# A minibinder against Immunity protein 53

The starting design is a 90-residue minibinder that lays its third helix and C-terminal tail against bacterial Immunity protein 53. All structures and binding outcomes here are computed predictions, not laboratory measurements.

Target sequence: MRSIVDWLQDWTKTQIDGDWEHEQGISIGMLDNPGWILRADISNYGDFLKASEPLGRDNDEDWIDFEIRIIAKTYVYIEIFGDINKLNQILHSFKAIIEELEEIEKRGIGILSSQRIKEIIDSVSQSLKKKS

Starting binder: NEDDVIIPVEELEEAVVESLEELDKEVTGELSEEQLRELEELYREFMRELDEVIKGEELTLAEFKKGERLIARFYIRALDVIRGERRRRR

Predicted structure:
């Protein structure tokens, strides 16, 4: 099994087209909470996505959330963000979300709902806990 | 034929107005002098680039799509400036 970083590099190569990488592309950064945020331009999957507001949290010590924004009807960005301990979960969740979008794309029909994204993020969390 | 499609410039202008209105909704407090300066710089660049796309009263599909890309670039960069404190604490 390739590492999550290797997967991210491979996926990024599939997105490079002369424009995507010079605009938003993909970025990973810190939040002042403290925390981590991943943002990616996933407009190529836009037919299978809807805008989604963050779900919110009850616990400032253990949290992860996401947001999907649609801009000018055609540009779609996902942000996945969490506390300082969530970088690995954020990366694996992004991979799982992309993999599900690619499966929907192969079928040619469907929407990846905000509820399903939450289920993916939670499932990744459980999988990572079992590995440690 | 995509190059033969004629789109009134008003459709792109409406998209600009709609995007500015949505961006304004994201302003929930007082912006700092630095934020205001950065937004002004982003707006000036956006307008300059848009003027290069809009040459008359009609656009091809290719020109319209370029305009949409410029709107999205401006919007997400402006949003990042507005949400500086939100990005710092989410």
């Amino acid at each position: 099994m390739r590492s999550i970083v290797d997967w991210l590099q491979d996926w990024t190569k599939t997105q490079i087209d002369g424009d995507w990488e010079h605009e938003q592309g993909i970025s990973i950064g810190m939040l002042d909470n403290p925390g981590w945020i991943l943002r990616a331009d996933i407009s190529n999957y836009g037919d299978f996505l809807k805008a989604s507001e963050p779900l919110g949290r009850d616990n400032d010590e253990d949290w992860i959330d996401f947001e999907i924004r649609i801009i000018a009807k055609t540009y779609v960005y996902i942000e996945i963000f969490g506390d300082i301990n969530k970088l690995n979960q954020i990366l694996h969740s992004f991979k799982a979300i992309i993999e599900e979008l690619e499966e929907i794309e192969k079928r040619g029909i469907g929407i990846l709902s905000s509820q399903r994204i939450k289920e993916i993020i939670d499932s990744v969390s459980q999988s990572l806990k079992k590995k440690s | 034929n995509e190059d033969d499609v004629i789109i009134p410039v008003e459709e792109l202008e409406e998209a600009v107005v709609e995007s500015l209105e949505e961006l304004d909704k994201e302003v929930t407090g007082e912006l700092s002098e630095e934020q205001l300066r950065e937004l002004e710089e982003l707006y000036r660049e956006f307008m300059r680039e848009l003027d290069e796309v809009i040459k008359g009263e009609e656009l091809t599909l290719a020109e319209f799509k370029k305009g949409e890309r410029l709107i999205a670039r401006f919007y997400i960069r402006a949003l990042d400036v507005i949400r500086g404190e939100r990005r710092r604490r989410r």

In helix 3, binder Ala72 and Ile76 cover a strand surface formed by target Ile71, Tyr75 and Tyr77. Salt bridges join binder Arg73 to target Glu23 and binder Asp80 to target Arg39. The tail follows the target's Asp32–Asn33 loop and ends with Arg90 against target Leu31 and Phe81.

Each mutant makes one substitution in the working design, the best binder so far, and is compared with it.

## Helix 3 and the tail

How should A72M rank against the working design in predicted binding? Below it. Binder Ala72 rests its methyl group on target Ile71 and Tyr75, and with methionine there the binder cannot be placed reliably. The longer side chain probably lacks room.

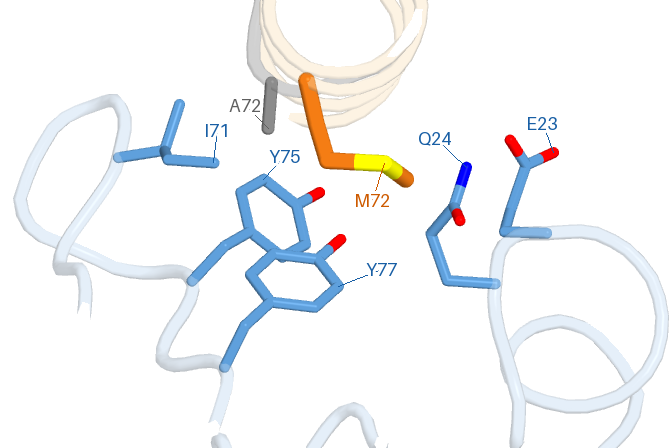
A72M near target Ile71, Tyr75 and Tyr77, with the old side chain gray, the new one orange and target residues blue. Each close-up shows one of several predicted models, with close polar atoms joined by dashes; some don't hold up in repeat predictions, and the text doesn't count them.

Is predicted binding worse or better with R88L? Worse. In the tail, Arg88 shares a backbone hydrogen bond with target Asp32. Leucine could in principle do the same, and the mutant yields no dependable structure, so the contacts leave this loss unexplained.

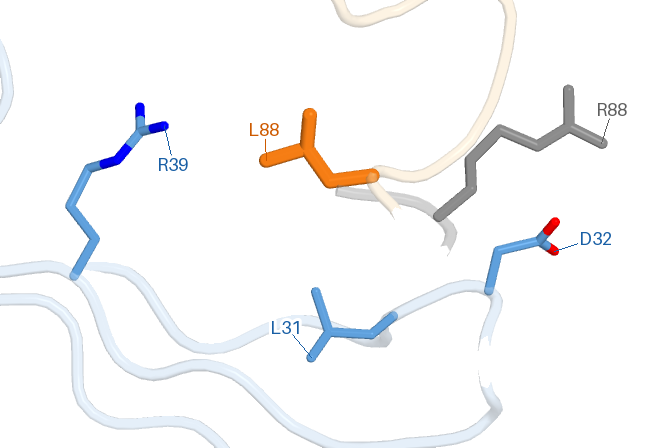
R88L beside target Leu31, Asp32 and Arg39.

Does R73K raise predicted binding? It doesn't; binding is flat. Lysine keeps the positive charge on helix 3 but gives up arginine's packing and salt bridge with target Glu23. That pairing seems to contribute little.

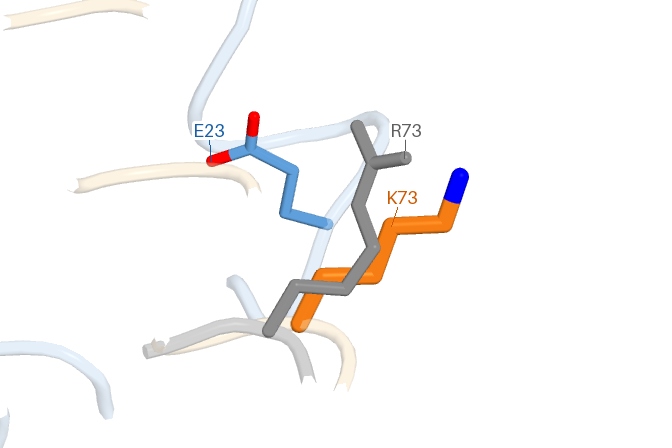
R73K opposite target Glu23.

Is I76P expected to help binding, hinder it, or neither? It hinders. Binder Ile76 touches target Gln24, Arg39, Ile71 and Tyr77, whereas the mutant finds no convincing fit. Proline lacks a backbone NH, so it likely distorts helix 3 as well as sacrificing this packing. The start remains the working design.

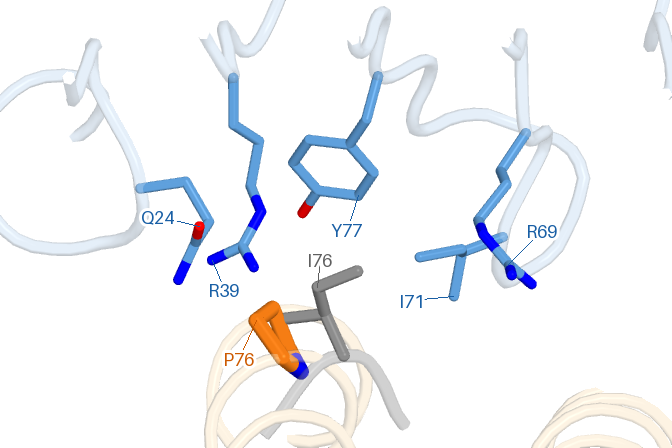
I76P among target Gln24, Arg39, Ile71 and Tyr77.

## The tail along the target's Asp32 loop

Where does R87Y rank in modelled binding? Above the working design. Tail residue Arg87 only grazes target Met30, Leu31 and Asp32, while tyrosine lies against Leu31 and pairs its backbone with that of Asp32. The tail appears to slip by one residue, since binder Arg89 now holds the contacts that Arg90 had. A ring against nonpolar Leu31 may steady this arrangement. R87Y is carried forward.

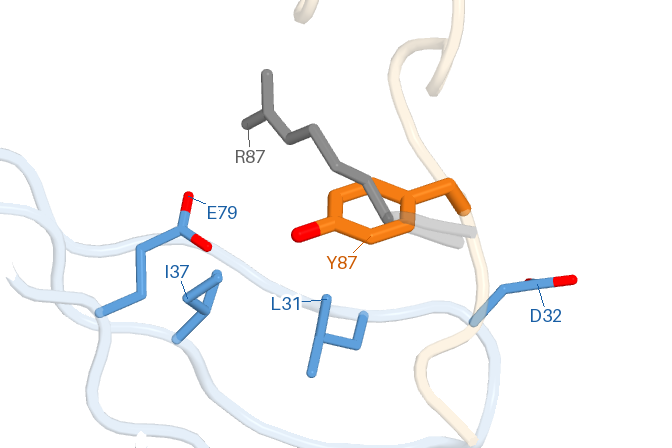
R87Y with target Leu31, Asp32, Ile37 and Glu79.

Does R89Y make computed binding worse or better? Far better. Tail residue Arg89 touches target Leu31 and Phe81 and forms salt bridges with Glu67 and Glu79, but lies near the like charge of target Arg69. Tyrosine instead settles against target Arg57, Trp63, Asp65 and Phe81 and hydrogen-bonds to Asp65, keeping the backbone bond to Asn33. An aromatic site with an acidic partner plausibly suits a ring tipped with a hydroxyl. R89Y joins the working design.

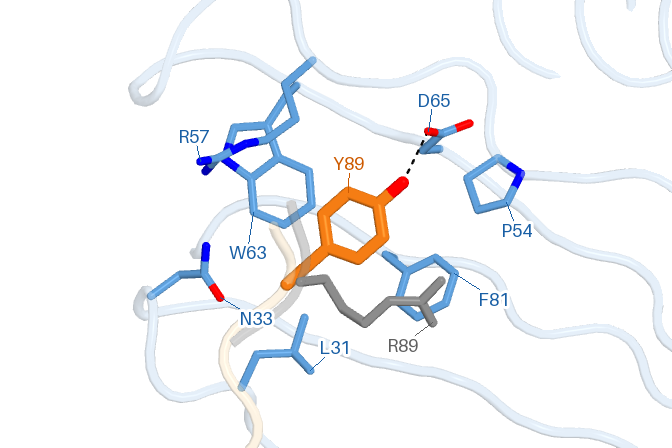
R89Y among target Arg57, Trp63, Asp65 and Phe81.

Does Y89L raise predicted binding? It doesn't; it lowers it sharply. Leucine still reaches target Trp63 and Phe81 and adds Leu31, but loses the hydrogen bond to Asp65 and the packing on Arg57 and Asp65. Hydrophobicity alone seems insufficient, though this mutant cannot separate the value of the ring from that of the hydroxyl.

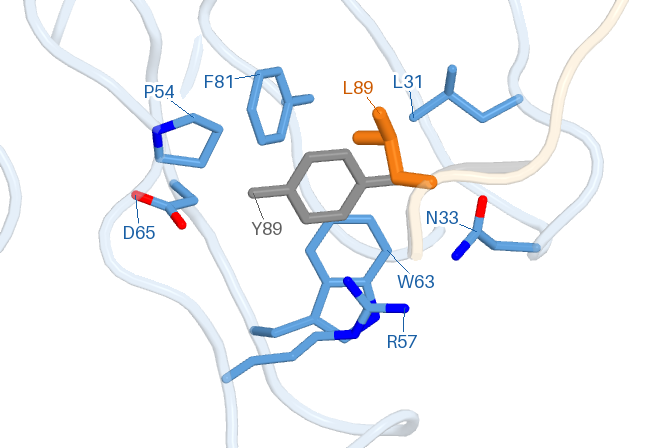
Y89L with target Leu31, Trp63, Asp65 and Phe81.

What is the predicted verdict on R88M: a help, a hindrance, or neither? A large hindrance. Binder Arg88 now hydrogen-bonds to the backbone of target Asp32 and Asn33 and leans on Asn33. Methionine offers only a backbone bond to Asp32. Its neighbours suffer too: binder Arg86 loses its salt bridge to target Asp32, Tyr87 its contact with Leu31, and Tyr89 its backbone bond to Asn33. Arg88 may help position the whole tail, and it stays.

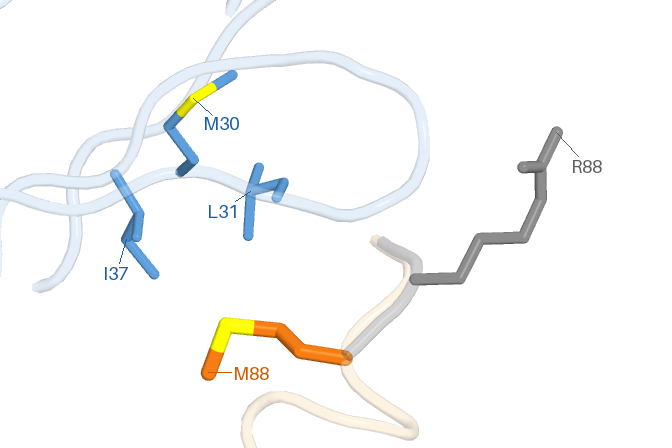
R88M near target Met30, Leu31 and Ile37, with the old binder laid onto the new pose.

## Helices 1 and 3 around target Ala72

How should A15L rank in predicted binding? Above the working design. Ala15, in helix 1, makes no lasting contact, whereas leucine reaches target Ala72 and Lys73. Binder Glu68 also gains contact with target Thr74, and binder Ile76 with target Ile71. Leucine probably fills a gap beside this target loop, and A15L is kept.

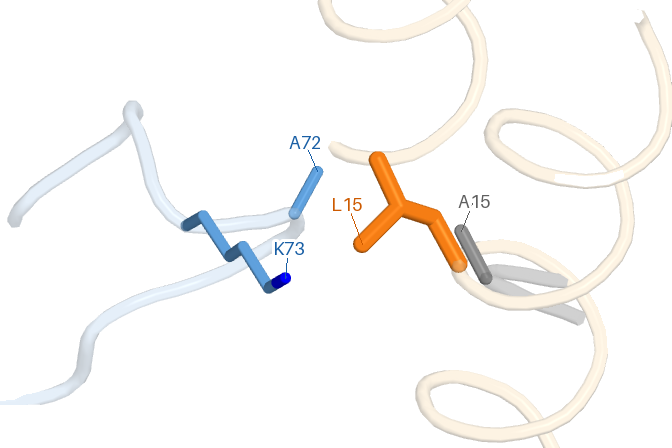
A15L beside target Ala72 and Lys73.

Is binding expected to be worse or better with A72L? Far worse. Alanine sits against target Ile71 and Tyr75, while the leucine mutant has no trustworthy placement. As with methionine, the likely cause is extra bulk where helix 3 lies close to the target.

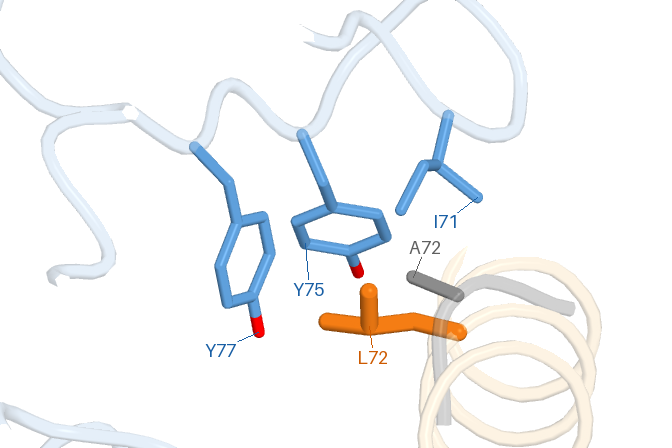
A72L facing target Ile71, Tyr75 and Tyr77.

Does E68Q raise computed binding? It does. Both side chains reach from helix 3 to target Ala72 and Thr74, but glutamine adds a hydrogen bond to the backbone of that alanine. Its amide can donate to a carbonyl, which charged glutamate cannot, and this may explain the gain. E68Q is carried forward, although binder Leu79 loses touch with target Arg69.

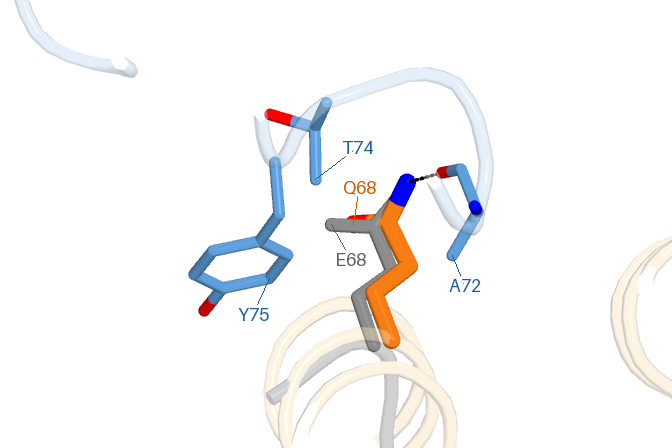
E68Q near target Ala72, Thr74 and Tyr75.

## Beside target Asn33 and Tyr75

Is R88Y a predicted help, a hindrance, or neither? Neither, really. Tyrosine drops arginine's hydrogen bonds to the backbone of target Asp32 and Asn33 but lies against both residues. Charge therefore seems dispensable at this tail position, and ring packing may compensate in a way that leucine and methionine do not. The working design retains Arg88.

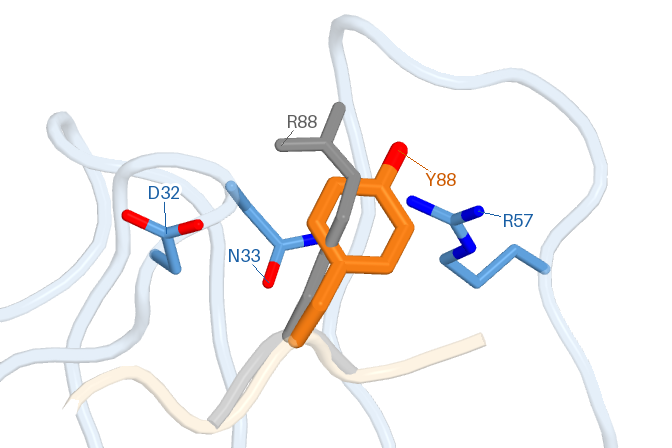
R88Y with target Asp32, Asn33 and Arg57.

Where does R69Q rank in modelled binding? Level with the working design. Binder Arg69, in helix 3, both touches and hydrogen-bonds to target Tyr75. Glutamine keeps only the packing, which suggests that the hydrogen bond is worth little. The substitution is not kept.

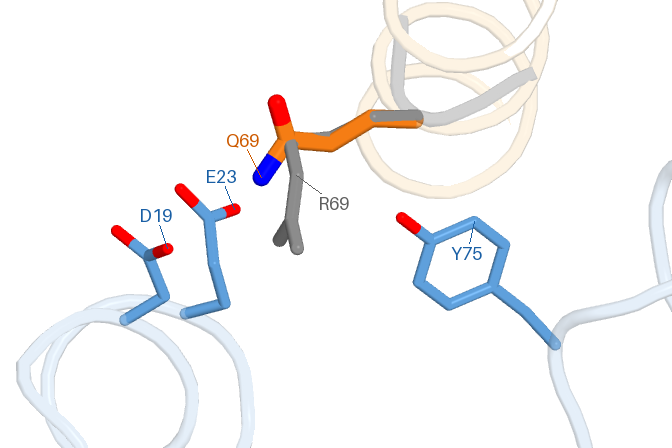
R69Q near target Asp19, Glu23 and Tyr75.

## The helical face over the target's strands

Is predicted binding worse or better with L15W? Far worse. Leucine in helix 1 spans target Ala72 and Lys73, but tryptophan touches only the alanine. Binder Gln68 stops packing on target Ala72 and Thr74, and binder Ile71 also leaves target Ala72. The large indole probably pries this region apart, despite new contacts elsewhere along helix 3. Leu15 stays.

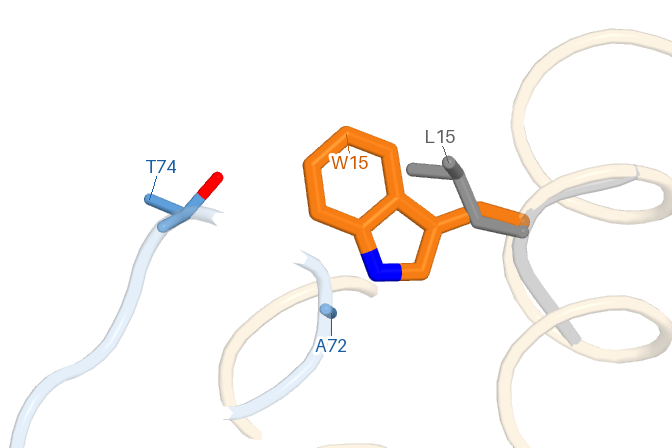
L15W beside target Ala72 and Thr74, with the old binder laid onto the new pose.

With Gln68 now in the binder, does A72L raise predicted binding? It doesn't; it lowers it greatly. Leucine touches the same target residues as alanine, Ile71 and Tyr75, while binder Arg69 stops packing on target Tyr75 and binder Arg73 gains packing on target Glu23. These modest shifts hardly explain so large a loss, but crowding would fit every substitution tried here.

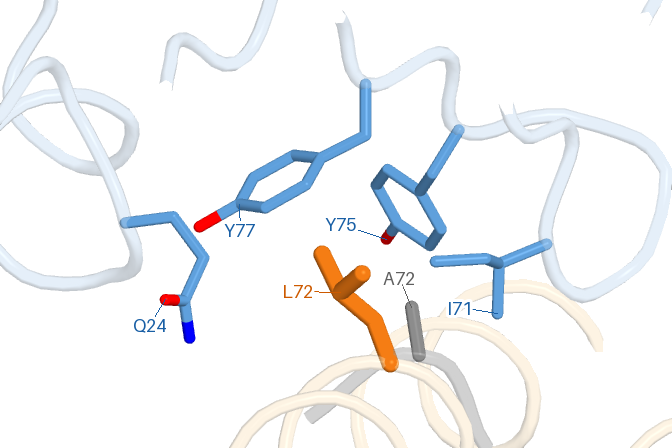
A72L among target Gln24, Ile71, Tyr75 and Tyr77.

Should R69Y be expected to help binding, hinder it, or neither? Neither. Tyrosine still rests on target Tyr75 but moves its hydrogen bond to target Glu23, which it also packs against. Meanwhile binder Arg73 loses its salt bridge to Glu23. Together with R69Q, this suggests a tolerant position, and Arg69 is retained.

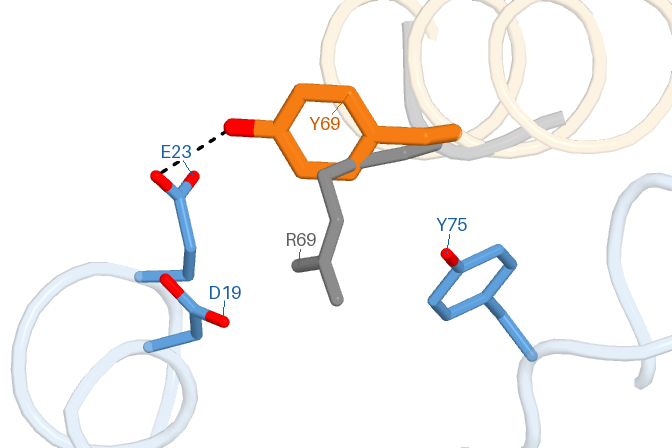
R69Y with target Asp19, Glu23 and Tyr75.

How should Y75M rank in computed binding? Far below the working design. Binder Tyr75, in helix 3, lies on target Ile71 and hydrogen-bonds to target Arg69. Methionine preserves only the packing. Binder Leu79 gains contact with target Arg69 and binder Arg83 a salt bridge with target Glu67, but these apparently cannot replace the rigid ring and its hydroxyl. Tyrosine stays.

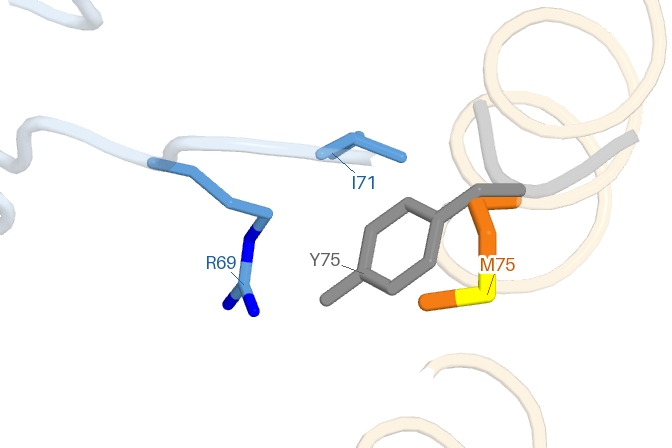
Y75M beside target Arg69 and Ile71.

## The whole interface

The best design combines A15L, E68Q, R87Y and R89Y. It is predicted to bind far better than the start, with a confidently modelled interface.

Final binder: NEDDVIIPVEELEELVVESLEELDKEVTGELSEEQLRELEELYREFMRELDEVIKGEELTLAEFKKGQRLIARFYIRALDVIRGERYRYR

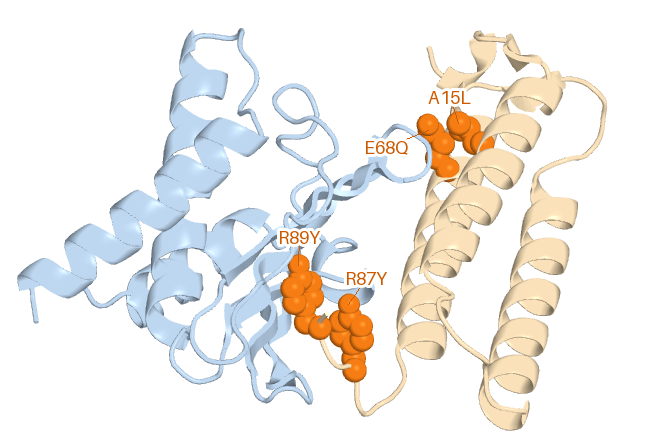
The final complex, with the target pale blue, the binder pale orange and the side chains that differ from the start as orange spheres.

In the binder's tail, the predictions favor tyrosine at 87 against target Leu31 and, above all, tyrosine at 89 against target Trp63, Asp65 and Phe81. Between them, position 88 accepts arginine or tyrosine, either of which can lie against target Asn33.

On the helices, they favor a medium hydrophobic side chain at 15 and a hydrogen-bond donor at 68, both meeting target Ala72. Over target Ile71 they favor a small alanine at 72, tyrosine at 75 and isoleucine at 76. Binder positions 69 and 73 tolerate the substitutions tried.

The predictions argue against added bulk at 72, tryptophan at 15, proline at 76, leucine or methionine at 88, and replacing binder Tyr75 or Tyr89 with a purely nonpolar side chain.